Side-chain swaps in a minibinder against RuvC

The site on RuvC, a crossover junction endodeoxyribonuclease from a candidate division WOR-3 bacterium, poses a mixed chemical problem. Its helices place leucine, methionine and tyrosine among amides and positive charges, next to a short loop with exposed backbone. A binder has to cover the nonpolar surface without stranding polar groups away from water.

Target sequence: MLILGIDPGLRASGVAVIDHNYEIKFTETLYTETGSLSERLHILYEGISKILDDWNPDVVVIESTIYYRNVKTALTLGAVRGAFLLAVAQKGVEVAEISPTKVKLSLTGQGRAKKKQVAYMVKNLVKLDRELTEHEFDAVGVCIAYLRNLKNAIRLRR

Starting 69-residue minibinder: NKEEEKESLKELIKILEKILEIIFKEIEKLDEEAKKSGSSELKRRIKILIAIASEIADIIFIIREYLSQ

Co-folded model of the target and the binder:
Amino acid sequence: MLILGIDPGLRASGVAVIDHNYEIKFTETLYTETGSLSERLHILYEGISKILDDWNPDVVVIESTIYYRNVKTALTLGAVRGAFLLAVAQKGVEVAEISPTKVKLSLTGQGRAKKKQVAYMVKNLVKLDRELTEHEFDAVGVCIAYLRNLKNAIRLRR
Amino acid sequence: NKEEEKESLKELIKILEKILEIIFKEIEKLDEEAKKSGSSELKRRIKILIAIASEIADIIFIIREYLSQ
């Protein structure tokens, strides 16, 4: 089982591919530092489409949107998420969402965990053999949280 | 009765969260000391504490899922 996690952002989006044993197979940060919104969305769409073709994951997990006070930021992030979701839909890959609060709860036991606490937990759960960007690290966290939720849900079913 | 069980489990979560606070404070303390000294022994102790925190986080998740049913 391969899981592709996305930490969406216009300037920088984090992507991670992990397996069901918490082994990191791939990470990348997709950058769009210049250009119009449409040009930058195209870059993100093409970038994620290539990664989907290369890895053919069983599920794409994207962190769900929480309230943003800045309307322009919210609309921009919505457009970014739309570009990613379109690419995933065109490949026929299943999509799951996970809230930032649930990511933190799954990783640390605390829904309001600080970034440092999340980092301690992620580093313990995966073997990091290279430095990751902040965005790649967050995408790994999304993947791990999704897997832990699945495994713990199975333990409840017995 | 179910309401008493739910309240007891909610209290257990609070206790576990307090234990996590203590563990994370100790991790941060040892991390700062390890950065200064480069000690592999301090890094090993941090890894053990993180493993304990990870088990507690799983317990909290399971209890919360049970309570949501």

All structures here are predictions, and every effect on binding is computed from them rather than measured. Residues numbered above 100 are the target's, and the others are the binder's. Initially, binder helix 1 runs from the target loop at G109 and Q110 to Y120, while helix 2 reaches from M121 across R148 and N152 to K102. Each mutant is made from the working design, the best so far, and compared with it.

K47R changes a helix 2 lysine that only grazes target N124. Computed binding is essentially unchanged, and K47 stays. Arginine makes the same marginal contact with the same charge.

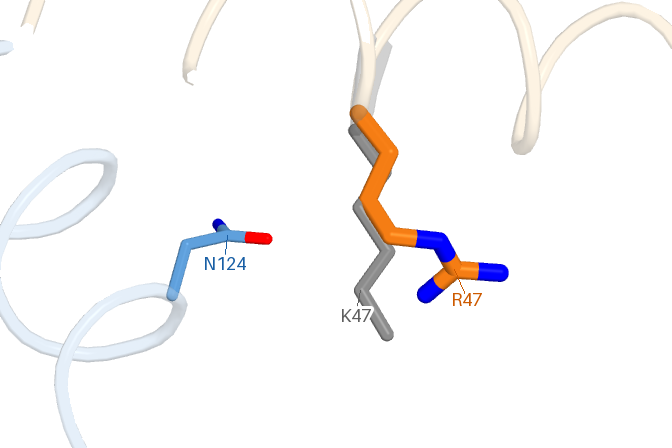
K47R beside target N124, with the old side chain gray, the new one orange and target residues blue. Only one of the repeated predictions is pictured each time, with dashes for its possible hydrogen bonds; only those that persist from model to model count as bonds in the text.

F61W enlarges a helix 2 ring lying against target N149 and N152. The mutant outperforms in silico and becomes the working design. Tryptophan keeps both contacts, reaches A153 and hydrogen-bonds to N149. A broader ring with an NH donor probably suits this amide-lined patch, enough to offset the loss of the binder's E65 salt bridge to K102.

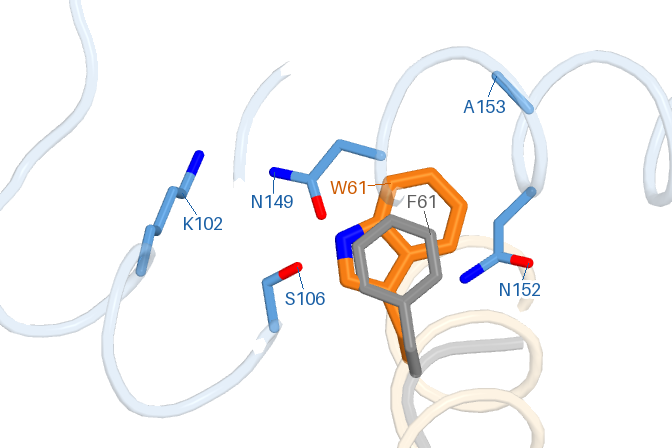
F61W with target N149, N152 and A153.

S54L replaces a helix 2 serine that hydrogen-bonds to target R148. The predicted effect is positive, and the swap is kept. Leucine settles among L107, M121, L125 and R148, suggesting that filling this largely nonpolar recess is worth more than the serine's bonds. Binder L20, A53 and A57 lose some packing, but D58 pairs with K151 and E65 regains K102.

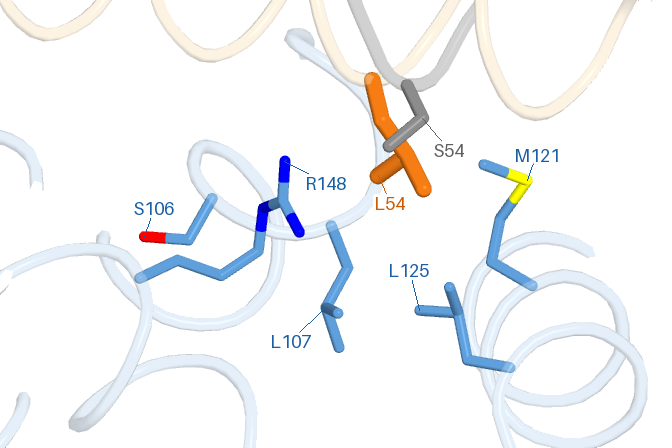
S54L among target L107, M121, L125 and R148.

L20N+E21Q+F24Y alters helix 1, where L20 rests on target G109, E21 brushes Q110, and F24 covers T108, Q110, Q117 and M121. Computed binding goes down, so the set is dropped. N20 and Y24 both hydrogen-bond to the T108 backbone, Q21 stays peripheral, and binder I60 gains G109 while I62 loses R155. The new bonds may not repay the cost of burying polar groups, though the contacts leave the cause unclear.

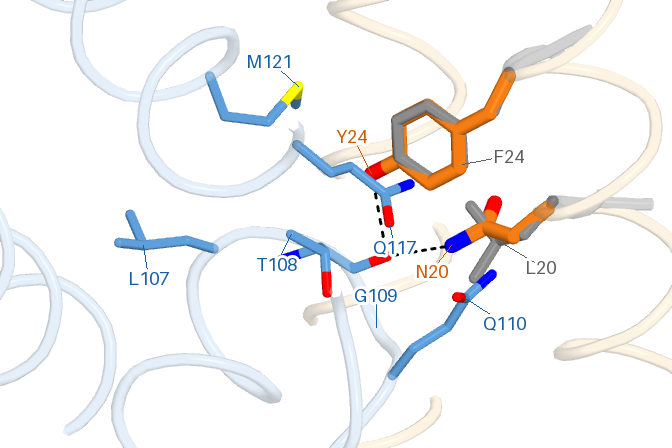
F24Y and L20N near target T108, G109, Q117 and M121.

E21Q alone removes the charge beside target Q110. The predicted effect is neutral, and E21 remains. The glutamine finds no lasting contact, which points to the other two swaps, or the combination, as the source of the preceding loss.

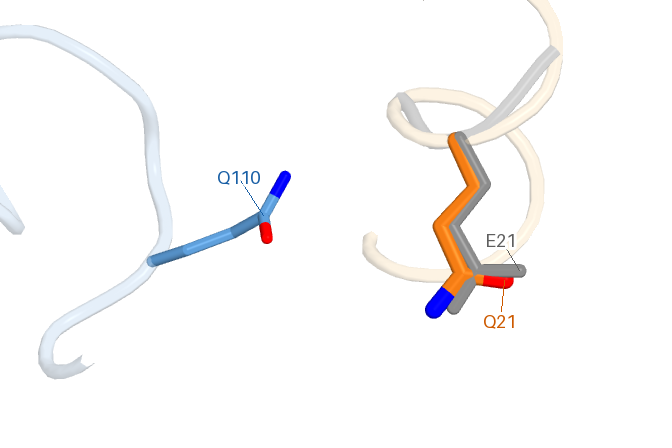
E21Q beside target Q110.

F24M+I46L+I62P changes the ring over target T108, Q110, Q117 and M121, along with two helix 2 isoleucines: I46 at the fringe of Y120, and I62 against N152 and R155. This mutant underperforms badly in silico and is discarded. No reliable bound arrangement emerges. Proline, lacking a backbone NH, could disrupt helix 2, but losing the ring may matter too.

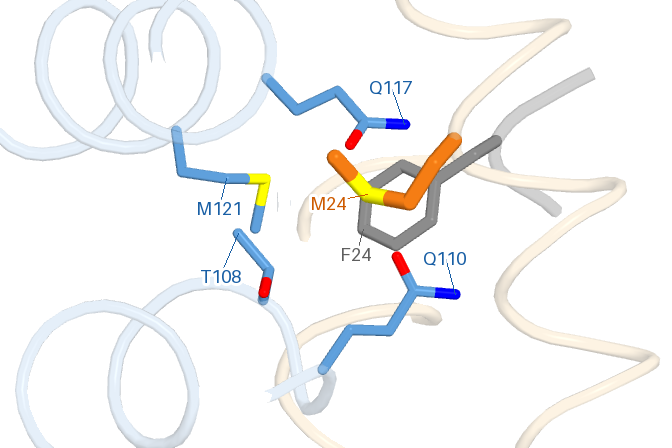
F24M with target T108, Q110, Q117 and M121.

N1S swaps the binder's first residue, in a loop with no persistent target contact. Computed binding holds level, and the swap is not adopted. Serine is equally uninvolved in the interface.

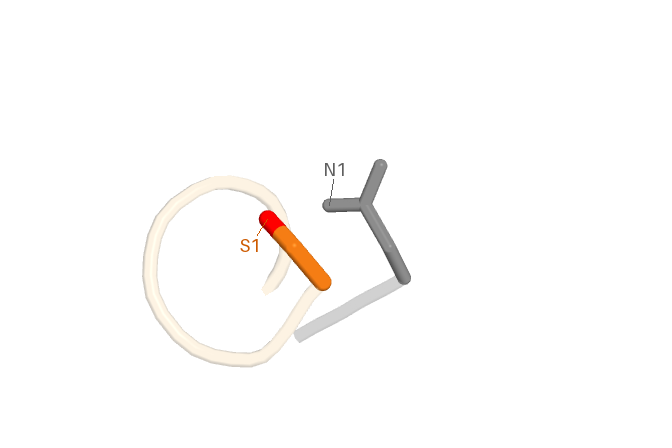
N1S, with no target residue near enough to draw.

L20Q+I46M+L54E changes the leucine on target G109, the isoleucine skirting Y120, and the leucine among L107, M121, L125 and R148. The predicted effect is negative, and the working design stands. Q20 bonds to the T108 backbone and meets Q110, while M46 stays marginal. E54 forms a salt bridge with R148 but gives up L107 and L125, and binder E65 loses K102. A carboxylate in the nonpolar recess is a plausible cause, although it is not tested alone.

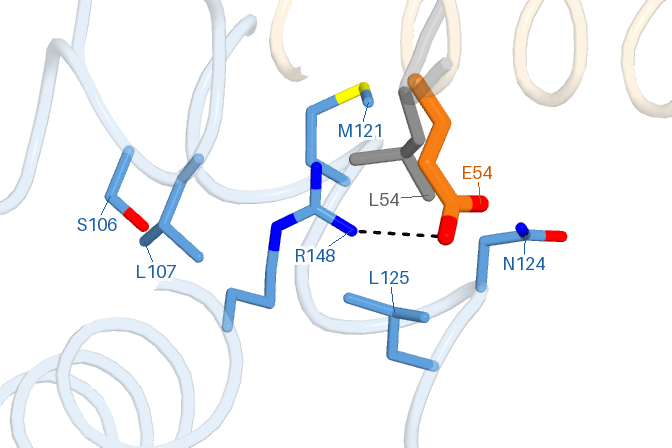
L54E among target L107, M121, L125 and R148.

L54F+A57M+E65G alters that same leucine, an alanine lightly touching target L105, S106, T108 and G109, and the glutamate paired with K102. Computed binding goes down sharply, and none of the swaps is kept. The complex is too uncertain to assign contacts. Two larger side chains a turn apart may crowd each other, while glycine removes a charge and tends to loosen a helix.

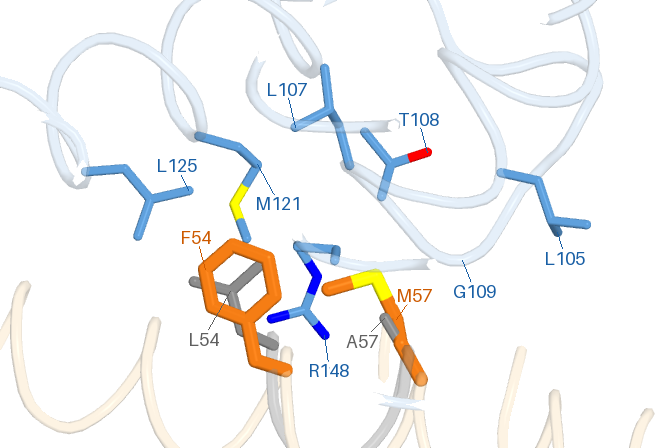
L54F and A57M near target L107, T108, M121 and R148.

E21K+F24L+R64Y replaces the glutamate near target Q110, the ring spanning T108 and M121, and a helix 2 arginine leaning on L105. The predicted effect is strongly negative, and the mutant is set aside without a dependable model of its complex. Both mutants lacking an aromatic residue at 24 fare very poorly, which hints that the ring matters, though each carries other swaps.

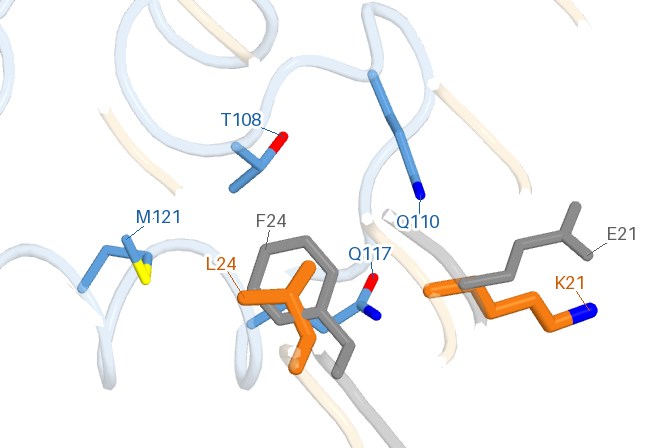
F24L and E21K with target T108, Q110, Q117 and M121.

I27F+D31F+R64V+Y66L changes two helix 1 residues on target Y120, of which D31 also hydrogen-bonds to it, plus R64 on L105 and Y66 at the edge of L156. It underperforms in silico and is dropped. Both phenylalanines contact Y120 and L66 meets L156, but the hydrogen bond disappears, V64 leaves L105, and binder L54 loses L107. Those losses may outweigh the gains, which include a salt bridge from binder E28 to K116.

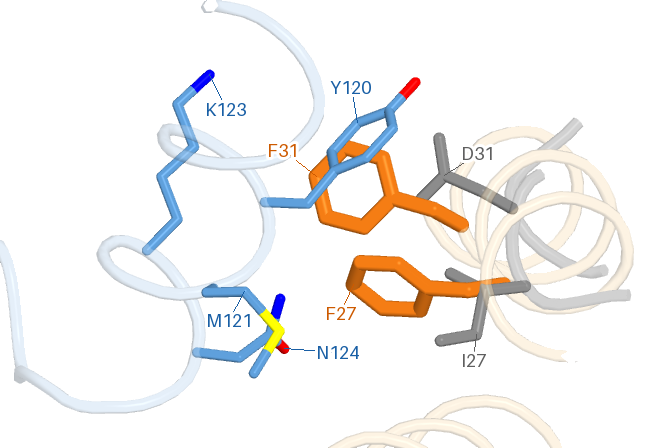
D31F and I27F around target Y120, M121 and N124.

E17Q+E21Q+F24Y+I27A lies wholly on helix 1. E17 has no stable partner, E21 brushes target Q110, F24 covers T108, Q110, Q117 and M121, and I27 rests on Y120. Computed binding goes up, and all four swaps enter the working design. Q17 and Y24 hydrogen-bond to the backbones of G109 and T108, respectively. Q21 remains peripheral, A27 still touches Y120, and binder I60 gains G109. Since E21Q and F24Y also appeared in a losing mutant, the difference probably lies with Q17, A27 or the retained L20.

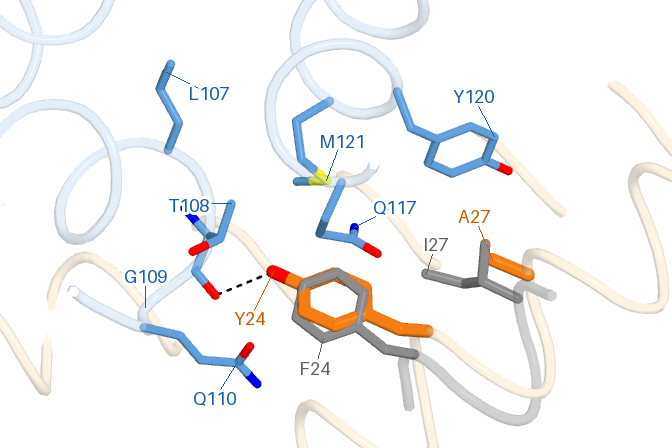
F24Y and I27A with target T108, G109, Q117 and Y120.

I50V shortens a helix 2 residue touching target Y120, M121 and N124. The mutant performs about equally in silico, so I50 stays. Valine gives up only Y120, a contact that appears dispensable from this position.

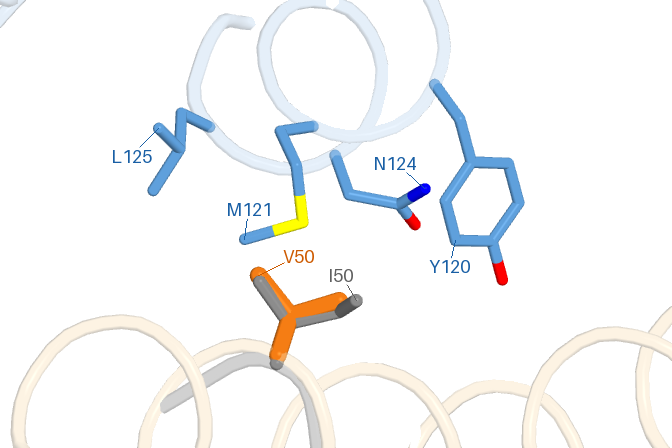
I50V beside target Y120, M121 and N124.

E65A removes the helix 2 carboxylate paired with target K102. The predicted effect is negative, and E65 is retained. Alanine merely skims L156. With nothing else swapped, the missing salt bridge is the likely reason.

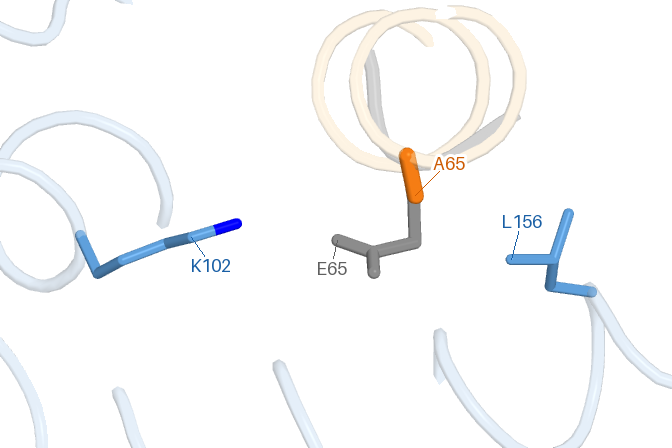
E65A with target K102 and L156.

D31T replaces an aspartate that now lies against target Y120 without a hydrogen bond. Computed binding goes down, leaving the working design as it is. Threonine keeps the packing and adds a hydrogen bond to Y120, so the contacts do not explain the loss.

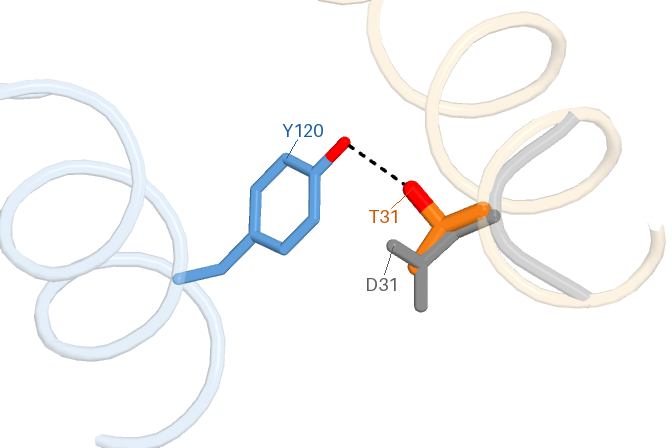
D31T beside target Y120.

Y24F deletes the hydroxyl bonded to the target's T108 backbone. There is little predicted effect, and Y24 stays. Phenylalanine still covers T108, Q117 and M121, although binder L20 slips off G109. The ring seems to contribute more than its hydroxyl.

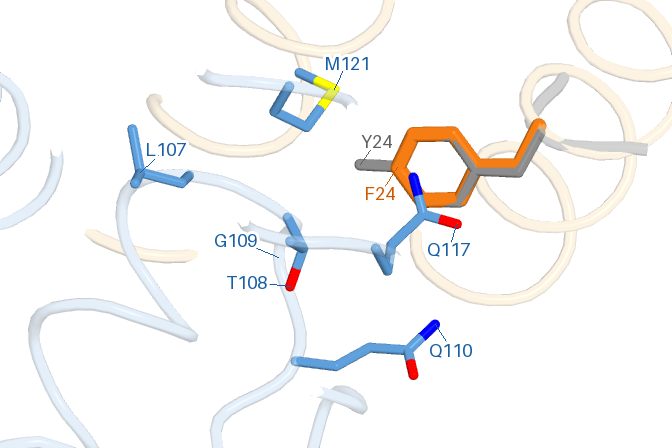
Y24F with target T108, Q117 and M121.

D31T+A53M+A57I combines the swap on target Y120 with changes to two helix 2 alanines, A53 just reaching M121 and A57 skimming L105, S106, T108 and G109. The mutant outperforms in silico and is carried forward. M53 rests on M121, and I57 fits against S106, T108 and G109. On helix 1, Y24 trades T108 for Y120, L20 loses G109, T31 bonds to Y120, Q21 bonds to Q117, and E28 pairs with K116. Because D31T alone was unfavorable, better filling at 53, 57 or both probably drives the gain.

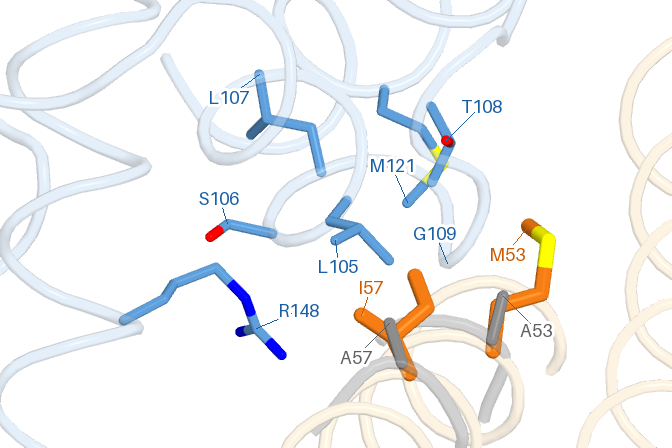
A57I and A53M near target S106, T108, G109 and M121.

L20N+I50V+R64T changes a leucine now only grazing target T108 and G109, the isoleucine on Y120 and N124, and the arginine on L105. Computed binding goes up, and the swaps are kept. N20 hydrogen-bonds to the T108 backbone, V50 retains N124, and T64 retains L105. Binder I57, I60 and W61 gain packing on L107, G109 and L105, respectively. Asparagine may fit better now that Y24 no longer bonds to T108, but no single swap can be credited.

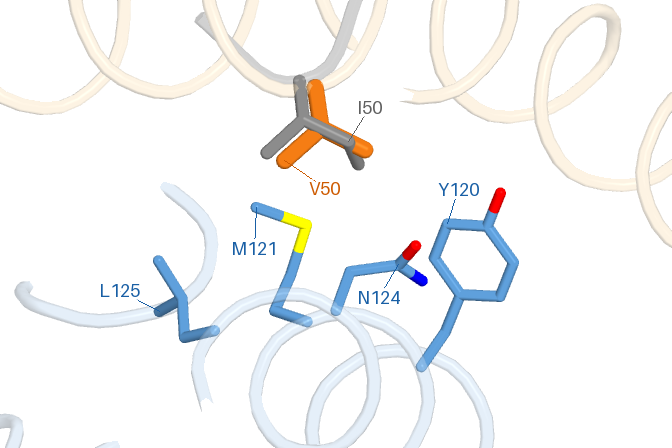
I50V with target Y120, M121, N124 and L125.

This mutant is the best design overall and far outperforms the start in silico, with a confidently predicted interface. It carries E17Q+L20N+E21Q+F24Y+I27A+D31T+I50V+A53M+S54L+A57I+F61W+R64T.

Final sequence: NKEEEKESLKELIKILQKINQIIYKEAEKLTEEAKKSGSSELKRRIKILVAIMLEIIDIIWIITEYLSQ

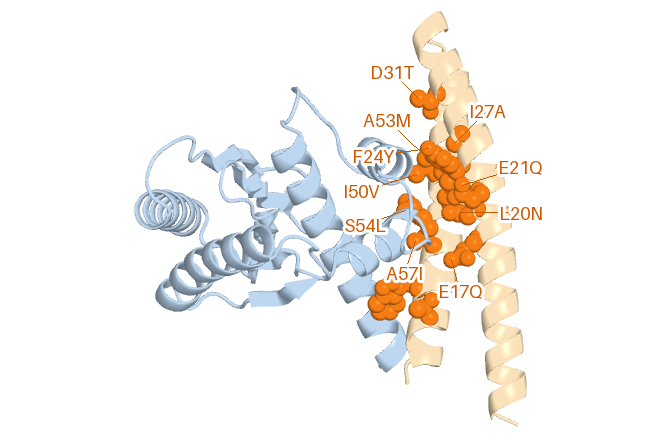
The whole final complex, with the target pale blue, the binder pale orange and side chains that differ from the start as orange spheres.

The predictions favor a nonpolar center on binder helix 2 with acidic residues alongside. Single swaps give the clearest support to leucine at 54 against target M121, L125 and R148, tryptophan at 61 against N149, N152 and A153, and glutamate at 65 opposite K102. Methionine at 53 and isoleucine at 57 extend the packing, with support only as part of a group. D58, never swapped, pairs with target R148, K151 and R155.

On helix 1, the models favor an aromatic ring at 24, with phenylalanine and tyrosine comparable where compared directly. In combination, they also favor neutral amides at 17, 20 and 21 facing the target loop and Q117, and small residues at 27 and 31 around Y120. They argue against removing the charge at 65 and, less certainly because the swaps came in groups, against glutamate or phenylalanine at 54, nonaromatic residues at 24, paired rings at 27 and 31, and proline or glycine within helix 2. An added hydrogen bond alone is a poor guide to predicted binding here, so polar swaps are best judged together with the packing around them.